# Shaping an antibody interface against a DUF2132 protein

The surface covered by this antibody Fv was a largely helical face of a DUF2132 domain-containing protein from Pseudomonadota, where aromatic and aliphatic side chains lay among charged ones, bordered by loops. None of these antibodies was made or assayed, so every structure and outcome is a computed prediction.

Target sequence: MQADEPTATPHTLLAMPDSSAPAQRPQQARNPLHGLTLEAIVTQLADFYGWDDLGQRIPVRCFTHEPSVGSSLKFLRKTPWAREKVESLYLFMLRDQKRQDF

Starting antibody: VH: EVQLVESGGGLVQPGGSLRLSCAASGFTFEDYKMNWVRQAPGKGLEWVGEIREEALGGTTHYAESVKGRFTISRDDSKNSLYLQMNSLKTEDTAVYYCARDPFVGFSRSSDDYGMDPWGQGTTVTVSS VL: DIVMTQTPLSLSVTPGQPASISCKSSQSLDEDDFYAMFNWVLQKPGQSPQRLIYELSKRASGVPDRFSGSGSGTDFTLKISRVEAEDVGVYYCMQGVYGRTFGQGTKLEIK

A model of the two together, with the target as the first chain:
């Protein structure tokens, strides 16, 4: 099964310098979530882990009780601490997808 | 074995500067948000600030009492967390702890949402 | 900033007797019936703080079942059904919903 590609490009690409600005020292990667909607993040997490596994990793009600993307967005948009955990898990998921590429 | 070890505490005069370090081992440091918490002598715990995973922007937040004077940074290649303290006041006298936030990426359990572990602390004394 | 107010600030208990510690937040911590970021922390004499209760009512690993947490909205309670000598120390509530703040601490001593 091919991995879903997010619409944002910065996650899988560390900033490659223009030819005139060499990256001789490691630069902090741009936020790999730049340009992604929360909906895309939640959709991809639910697709990759399934709601049961996602709810075990982040045990909030919107993931554990009648989960849906819509109810999850409602909760996450008003709950910064939960959104941070979702973003951290998404980054971890993308690292796992790279290890599992064929 | 997960461990956090703070260092760099000492005696400093008001208006001075000091840099604390927290050395991490036994876990993948770059995957965690990290915190500084302090405890003035005979007083309670006070959250000082936090720094997010560098891969997610390394964003920092601070308690109002230290904004503009304290800076949190991290060096993931050295598994180290830092607290730069400038313009120190006698009120900054405390034991300073580093503490790890829980990470969700490896856990299949809901049991760890508080700070864990905490280091042993390093003492900062701001006095003439 | 959220203020967390604990009462009492000091508590002296005969071994075997119950104890109760209250924590009030200056704003509701309710997020869709969840309190995932409400915690209790124990600092035993001469030790670093350690996690005691997380997610409002869940005991951390190794914490005896005589400890229980409860509450809703702005009002939270830690109960110890039968205090033992090893329970001495300072108990802090902590919230992580709006920044991070601790209560002032409640010192538990044995009579």
């Amino acid at each position: 099964m091919q991995a879903d590609e997010p619409t944002a490009t910065p996650h899988t690409l560390l900033a490659m310098p223009d030819s005139s600005a060499p990256a001789q020292r490691p630069q902090q990667a741009r936020n790999p979530l730049h340009g992604l909607t929360l909906e895309a993040i939640v959709t991809q997490l639910a697709d990759f882990y399934g709601w049961d596994d996602l709810g075990q990793r982040i045990p909030v009600r919107c993931f554990t009780h009648e989960p849906s993307v819509g109810s999850s967005l409602k909760f996450l948009r008003k709950t910064p601490w939960a959104r941070e955990k979702v973003e951290s898990l998404y980054l971890f998921m993308l690292r796992d997808q790279k290890r599992q590429d064929f | 074995e997960v461990q956090l070890v703070e260092s760099g505490g000492g005696l400093v005069q008001p208006g001075g500067s000091l840099r604390l370090s927290c050395a991490a081992s036994g876990f993948t440091f770059e995957d965690y948000k990290m915190n500084w918490v302090r405890q003035a002598p005979g007083k309670g715990l006070e959250w000082v600030g936090e720094i997010r995973e560098e891969a997610l922007g390394g964003t920092t937040h601070y308690a109002e009492s230290v904004k503009g004077r304290f800076t949190i940074s991290r060096d993931d290649s050295k598994n180290s967390l830092y607290l730069q303290m400038n313009s120190l006041k006698t009120e900054d006298t405390a034991v300073y702890y580093c503490a790890r936030d829980p990470f969700v990426g490896f856990s299949r359990s809901s049991d760890d949402y508080g700070m864990d572990p905490w280091g042993q602390g390093t003492t900062v004394t701001v006095s003439s | 900033d959220i203020v967390m107010t604990q009462t009492p600030l000091s508590l002296s208990v005969t071994p075997g007797q119950p104890a109760s510690i209250s924590c009030k937040s200056s704003q509701s911590l309710d997020e869709d019936d969840f309190y995932a970021m409400f915690n209790w922390v124990l600092q035993k004499p001469g030790q670093s703080p350690q996690r005691l209760i997380y997610e409002l009512s869940k005991r951390a690993s190794g914490v005896p079942d005589r400890f229980s947490g409860s509450g809703s909205g702005t009002d939270f309670t830690l109960k110890i059904s039968r205090v033992e000598a090893e329970d001495v120390g300072v108990y802090y509530c902590m919230q992580g919903v709006y920044g991070r703040t601790f209560g002032q601490g409640t010192k538990l001593e044995i009579k």

H: and L: mark the antibody's heavy and light chains, each numbered sequentially, and residues without a prefix belong to the target. Each round mutated the incumbent, the best design so far, and was judged against it.

## CDR-H3 and the loops around it

Round 1 changed H:arginine 108 to serine and L:glutamate 31 to aspartate, and the variant matched the incumbent in silico. The serine gave up a salt bridge to Asp53 and only grazed Gln56, while the shorter acid lost a hydrogen bond to Trp81. The antibody resettled with L:Glu55 against Pro59, which may have compensated.

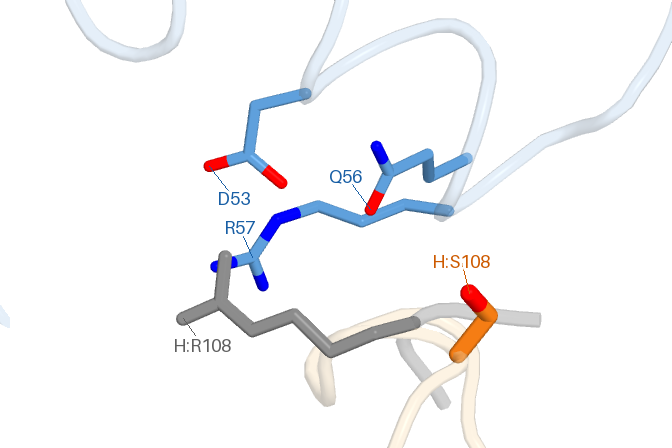
H:arginine 108 to serine near Asp53, Gln56 and Arg57, with the old side chain gray, the new one orange and target residues blue. Only one of the repeated predictions is pictured each time, with dashes for its possible hydrogen bonds; a bond that most other predictions lack is treated as absent in the text.

Round 2 combined H:glycine 105 to leucine with L:alanine 36 to arginine and came out level. The leucine lay against Arg57, whose backbone hydrogen bond partner became H:Phe106. The arginine kept the contact with Trp81 and hydrogen-bonded to the Pro59 backbone, but the added contacts brought no net advantage.

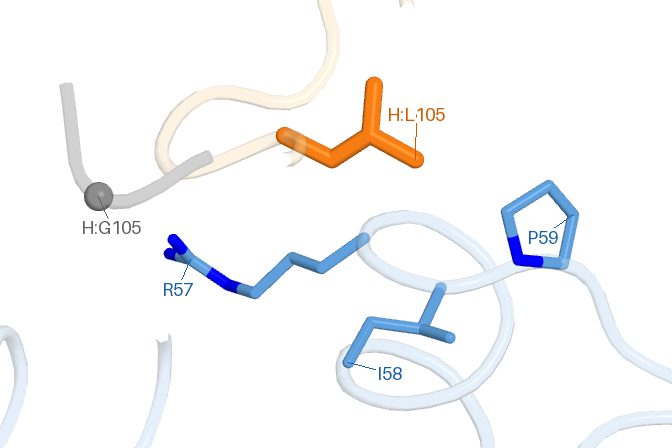
H:glycine 105 to leucine beside Arg57, Ile58 and Pro59.

H:proline 102 to aspartate and L:valine 97 to methionine gave another tie in round 3. Two marginal contacts became a salt bridge to Lys85 and packing against Trp81. However, H:Val104 left Lys85 and Leu89, and H:Gly105 lost its bond to Arg57, so gains and losses plausibly cancelled.

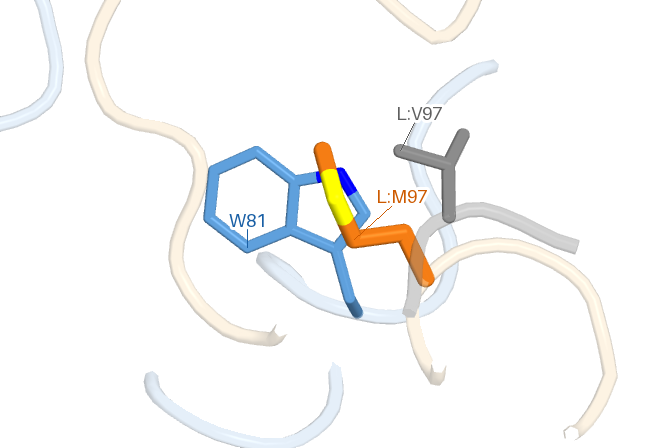
L:valine 97 to methionine beside Trp81.

In round 4, H:glutamate 54 to lysine with H:tyrosine 113 to aspartate performed on a par with the incumbent. Neither residue at H:54 engaged the target steadily. Removing the tyrosine ring cost packing against Pro59 and Trp81, perhaps offset as L:Asp33 and L:Val97 closed in on Trp81.

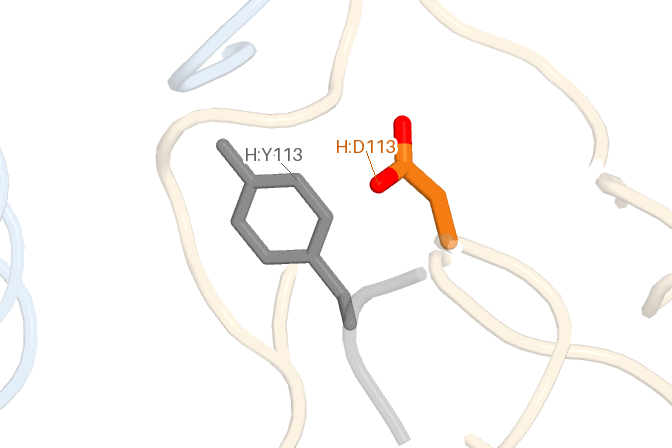
H:tyrosine 113 to aspartate, with no target residue near enough to draw.

## Charged contacts in CDR-H2 and CDR-L1

Round 5 mutated H:arginine 52 to tyrosine and underperformed in silico by a wide margin. The arginine had rested on Glu84, hydrogen-bonded to its backbone and to Ser88, and formed a salt bridge with Glu87. A rigid, neutral ring probably could not serve this acidic patch, although the variant could not be placed reliably enough to read its contacts.

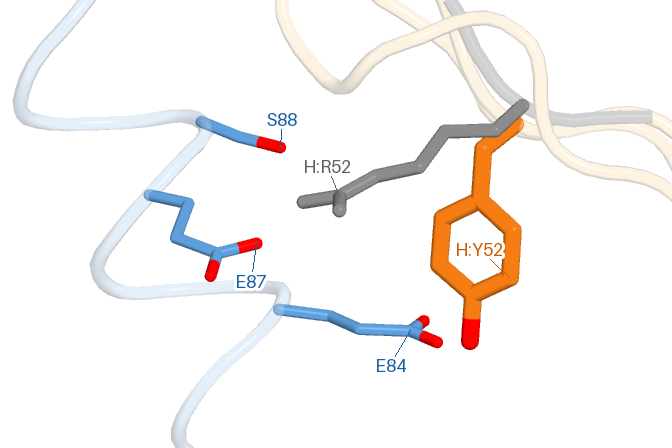
H:arginine 52 to tyrosine, overlaid on the incumbent's pose near Glu84, Glu87 and Ser88.

Changing L:aspartate 32 to glutamate in round 6 made no appreciable difference. The longer acid left Phe75 and Lys78 for Arg61, exchanging one salt bridge for another. The starting design remained the incumbent.

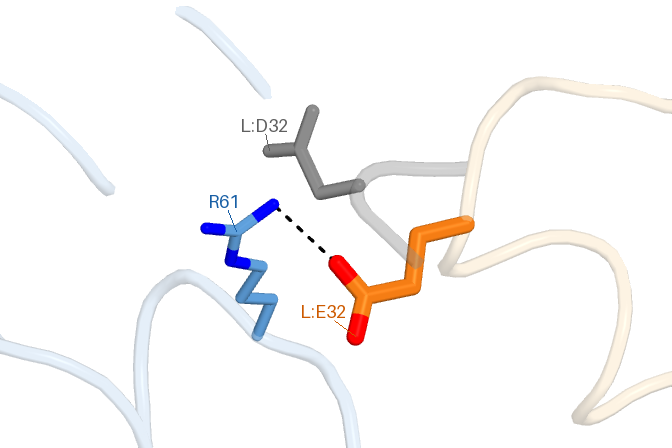
L:aspartate 32 to glutamate beside Arg61.

## Around Trp81 and Arg95

Round 7 changed L:alanine 36 to leucine, which outperformed the incumbent in silico and was carried forward. Alanine had reached only Trp81, whereas leucine also met Pro59 and Val60, apparently filling a hydrophobic patch too broad for a methyl group. As the antibody adjusted, H:Glu30 came against Arg95 and L:Asp33 against Trp81.

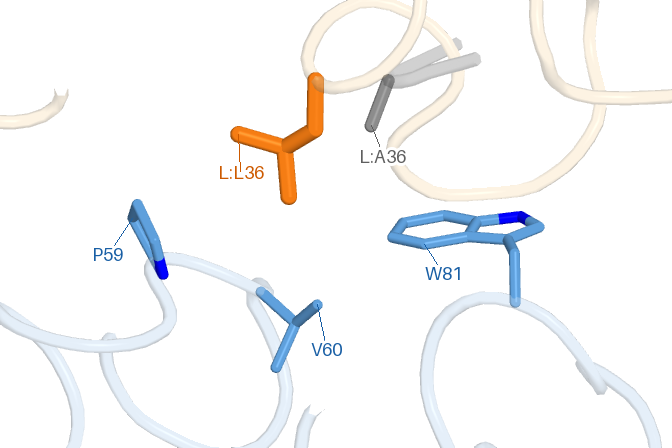
L:alanine 36 to leucine among Pro59, Val60 and Trp81.

In round 8, H:aspartate 31 to tyrosine tied with the new incumbent. A salt bridge to Arg95 gave way to ring packing across Leu91, Phe92 and Arg95, while H:Glu30 lost its packing there. This site seemed to accept either chemistry, and the aspartate stayed.

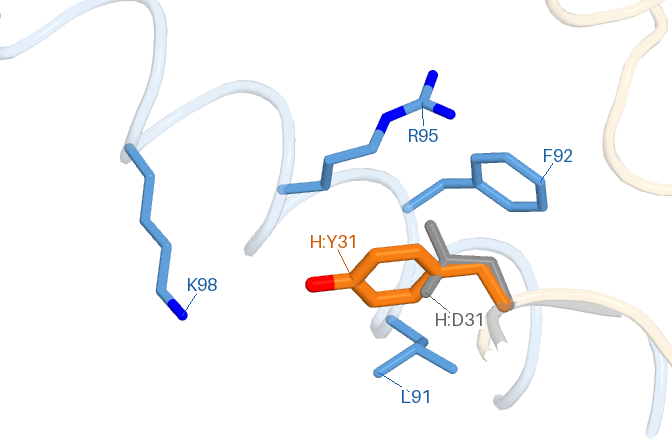
H:aspartate 31 to tyrosine near Leu91, Phe92, Arg95 and Lys98.

With L:methionine 37 to histidine, round 9 underperformed heavily in silico. Methionine had contacted Trp81 and Lys85. Histidine kept only Trp81, and L:Asp33 lost its packing and salt bridge with Arg61. A stiff ring may have fitted less well than a flexible chain, though the contacts did not fully explain so large a drop.

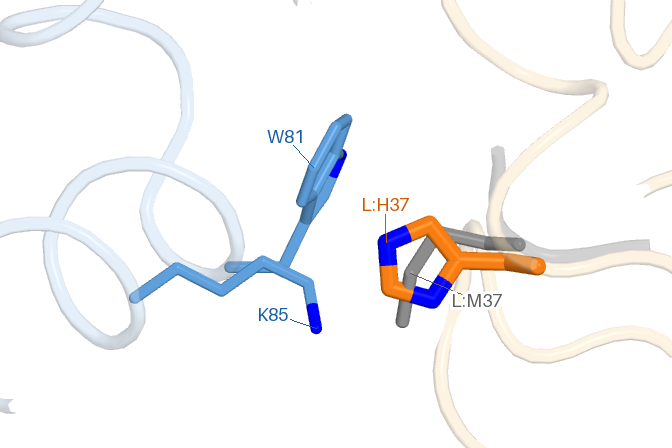
L:methionine 37 to histidine beside Trp81 and Lys85.

Round 10 took L:leucine 36 to tryptophan, and the variant underperformed in silico. Despite its size, tryptophan held only Pro59, giving up Val60 and Trp81, and L:Asp32 slipped off Phe75. The patch appeared to suit a medium aliphatic side chain better than a bulky aromatic one.

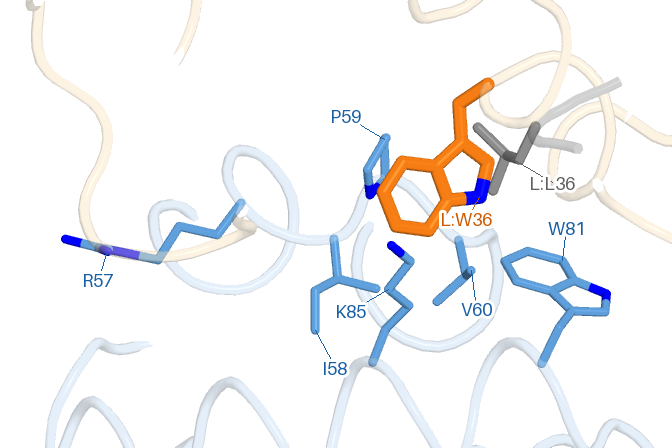
L:leucine 36 to tryptophan, with surrounding residues including Pro59, Val60 and Trp81.

Round 11 paired H:glutamate 53 to glutamine with L:methionine 37 to glutamine, and together they outperformed the incumbent in silico. H:Gln53 preserved the hydrogen bond to Ser88 and added contact with Leu91, while shedding a negative charge that may have been unwelcome near the target's acids. L:Gln37 kept Trp81 but not Lys85, just as histidine had, so that loss alone was unlikely to explain round 9. Both mutations were carried forward, and neither could be credited separately.

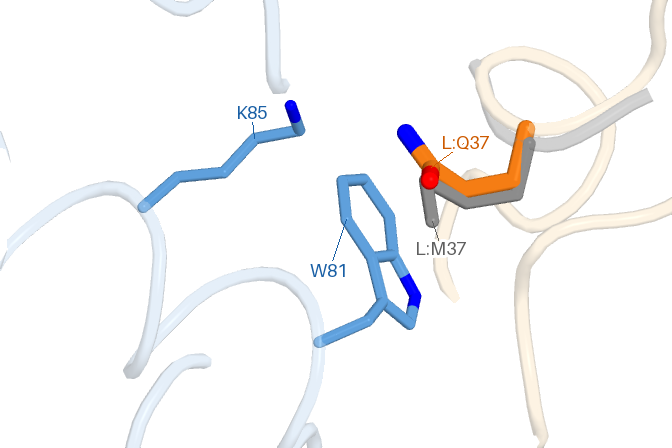
L:methionine 37 to glutamine beside Trp81 and Lys85.

## The helix from Glu84 to Leu91

Mutating H:arginine 52 to serine in round 12 underperformed in silico. Serine merely brushed Glu84, losing the bond to its backbone and the salt bridge to Glu87. New packing by H:Ala55 and H:Phe106 did not make up the difference. Together with the tyrosine result, this suggested that the site depended on arginine's reach and positive charge.

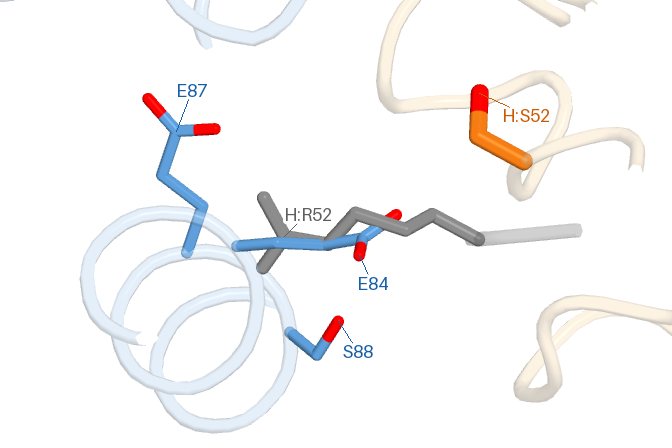
H:arginine 52 to serine near Glu84, Glu87 and Ser88.

Round 13, H:leucine 56 to phenylalanine, finished even with the incumbent. The ring retained Leu91 but traded Leu33 and Ser88 for Ile41 and Glu87. Either hydrophobic side chain seemed adequate, and leucine remained.

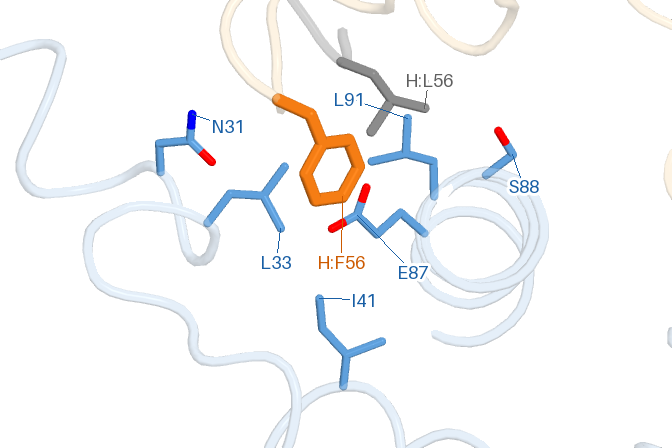
H:leucine 56 to phenylalanine among Asn31, Leu33, Ile41, Glu87, Ser88 and Leu91.

Round 14 introduced H:glutamate 50 to aspartate and H:glycine 105 to aspartate, leaving predicted binding about the same. The shorter acid at H:50 withdrew from the similarly charged Glu84. H:Asp105 lost glycine's backbone bond to Arg57, and L:Asp33 lost its salt bridge to Arg61, possibly cancelling any relief from repulsion.

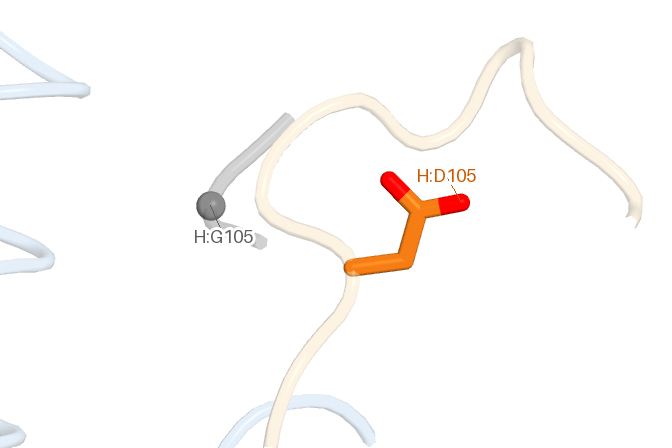
H:glycine 105 to aspartate, with no target residue near enough to draw.

## Contacts at Arg57, Trp81 and Arg95

In round 15, H:glycine 105 to valine with L:phenylalanine 34 to alanine outperformed the incumbent in silico, and both were kept. Valine replaced the backbone bond to Arg57 with glancing contacts to Arg57 and Lys85. The phenylalanine, originally against Pro59 and Val60, had by then no stable partner, and alanine only skimmed Trp81, from which L:Asp33 withdrew. These contacts did not explain the gain or show which mutation produced it.

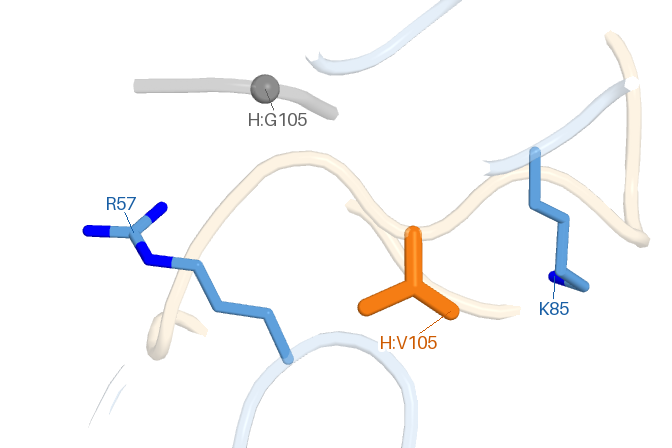
H:glycine 105 to valine near Arg57 and Lys85.

Round 16 joined H:glutamate 30 to glutamine with L:valine 97 to tyrosine, and the pair underperformed in silico. Glutamine still leaned on Arg95 but lacked the glutamate's salt bridge and backbone hydrogen bond, while tyrosine turned a faint contact with Trp81 into packing. The lost charge pair, the added bulk or both could have been responsible, and neither mutation was kept.

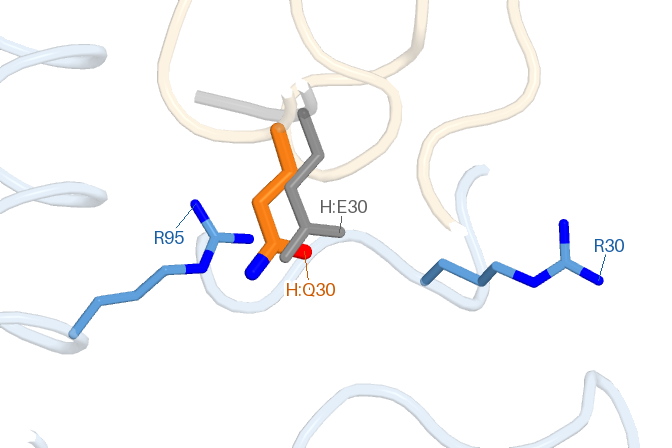
H:glutamate 30 to glutamine near the target's Arg30 and Arg95.

## The interface as a whole

The best design was the round 15 variant, which far outperformed the start in silico. It carried H:Gln53, H:Val105, L:Ala34, L:Leu36 and L:Gln37.

Final antibody: VH: EVQLVESGGGLVQPGGSLRLSCAASGFTFEDYKMNWVRQAPGKGLEWVGEIRQEALGGTTHYAESVKGRFTISRDDSKNSLYLQMNSLKTEDTAVYYCARDPFVVFSRSSDDYGMDPWGQGTTVTVSS VL: DIVMTQTPLSLSVTPGQPASISCKSSQSLDEDDAYLQFNWVLQKPGQSPQRLIYELSKRASGVPDRFSGSGSGTDFTLKISRVEAEDVGVYYCMQGVYGRTFGQGTKLEIK

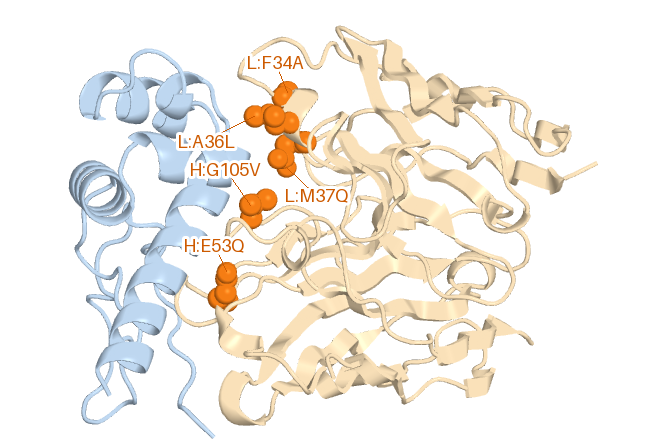
The final complex, with the target pale blue, the antibody pale orange and side chains that differ from the start as orange spheres.

The predictions favored a long, positive side chain at H:52, facing Glu84 and Glu87, and a medium aliphatic one at L:36, spanning Pro59, Val60 and Trp81. Glutamines at H:53 and L:37 were favored as a pair, as were valine at H:105 and alanine at L:34. In the final model, hydrophobic H:Leu56 and H:Phe106 covered the helix from Ser88 to Phe92, and H:Lys33 paired with Glu84. Acids at H:30 and H:31 met Arg95, while those at L:32 and L:33 met Lys78 and Arg61, respectively.

The predictions disfavored tyrosine or serine at H:52, tryptophan at L:36, histidine at L:37, and neutralizing H:30 while enlarging L:97. Extra contacts often merely displaced others, so the modelled preference was for side chains that suited the local size and charge while leaving the rest of the interface well seated.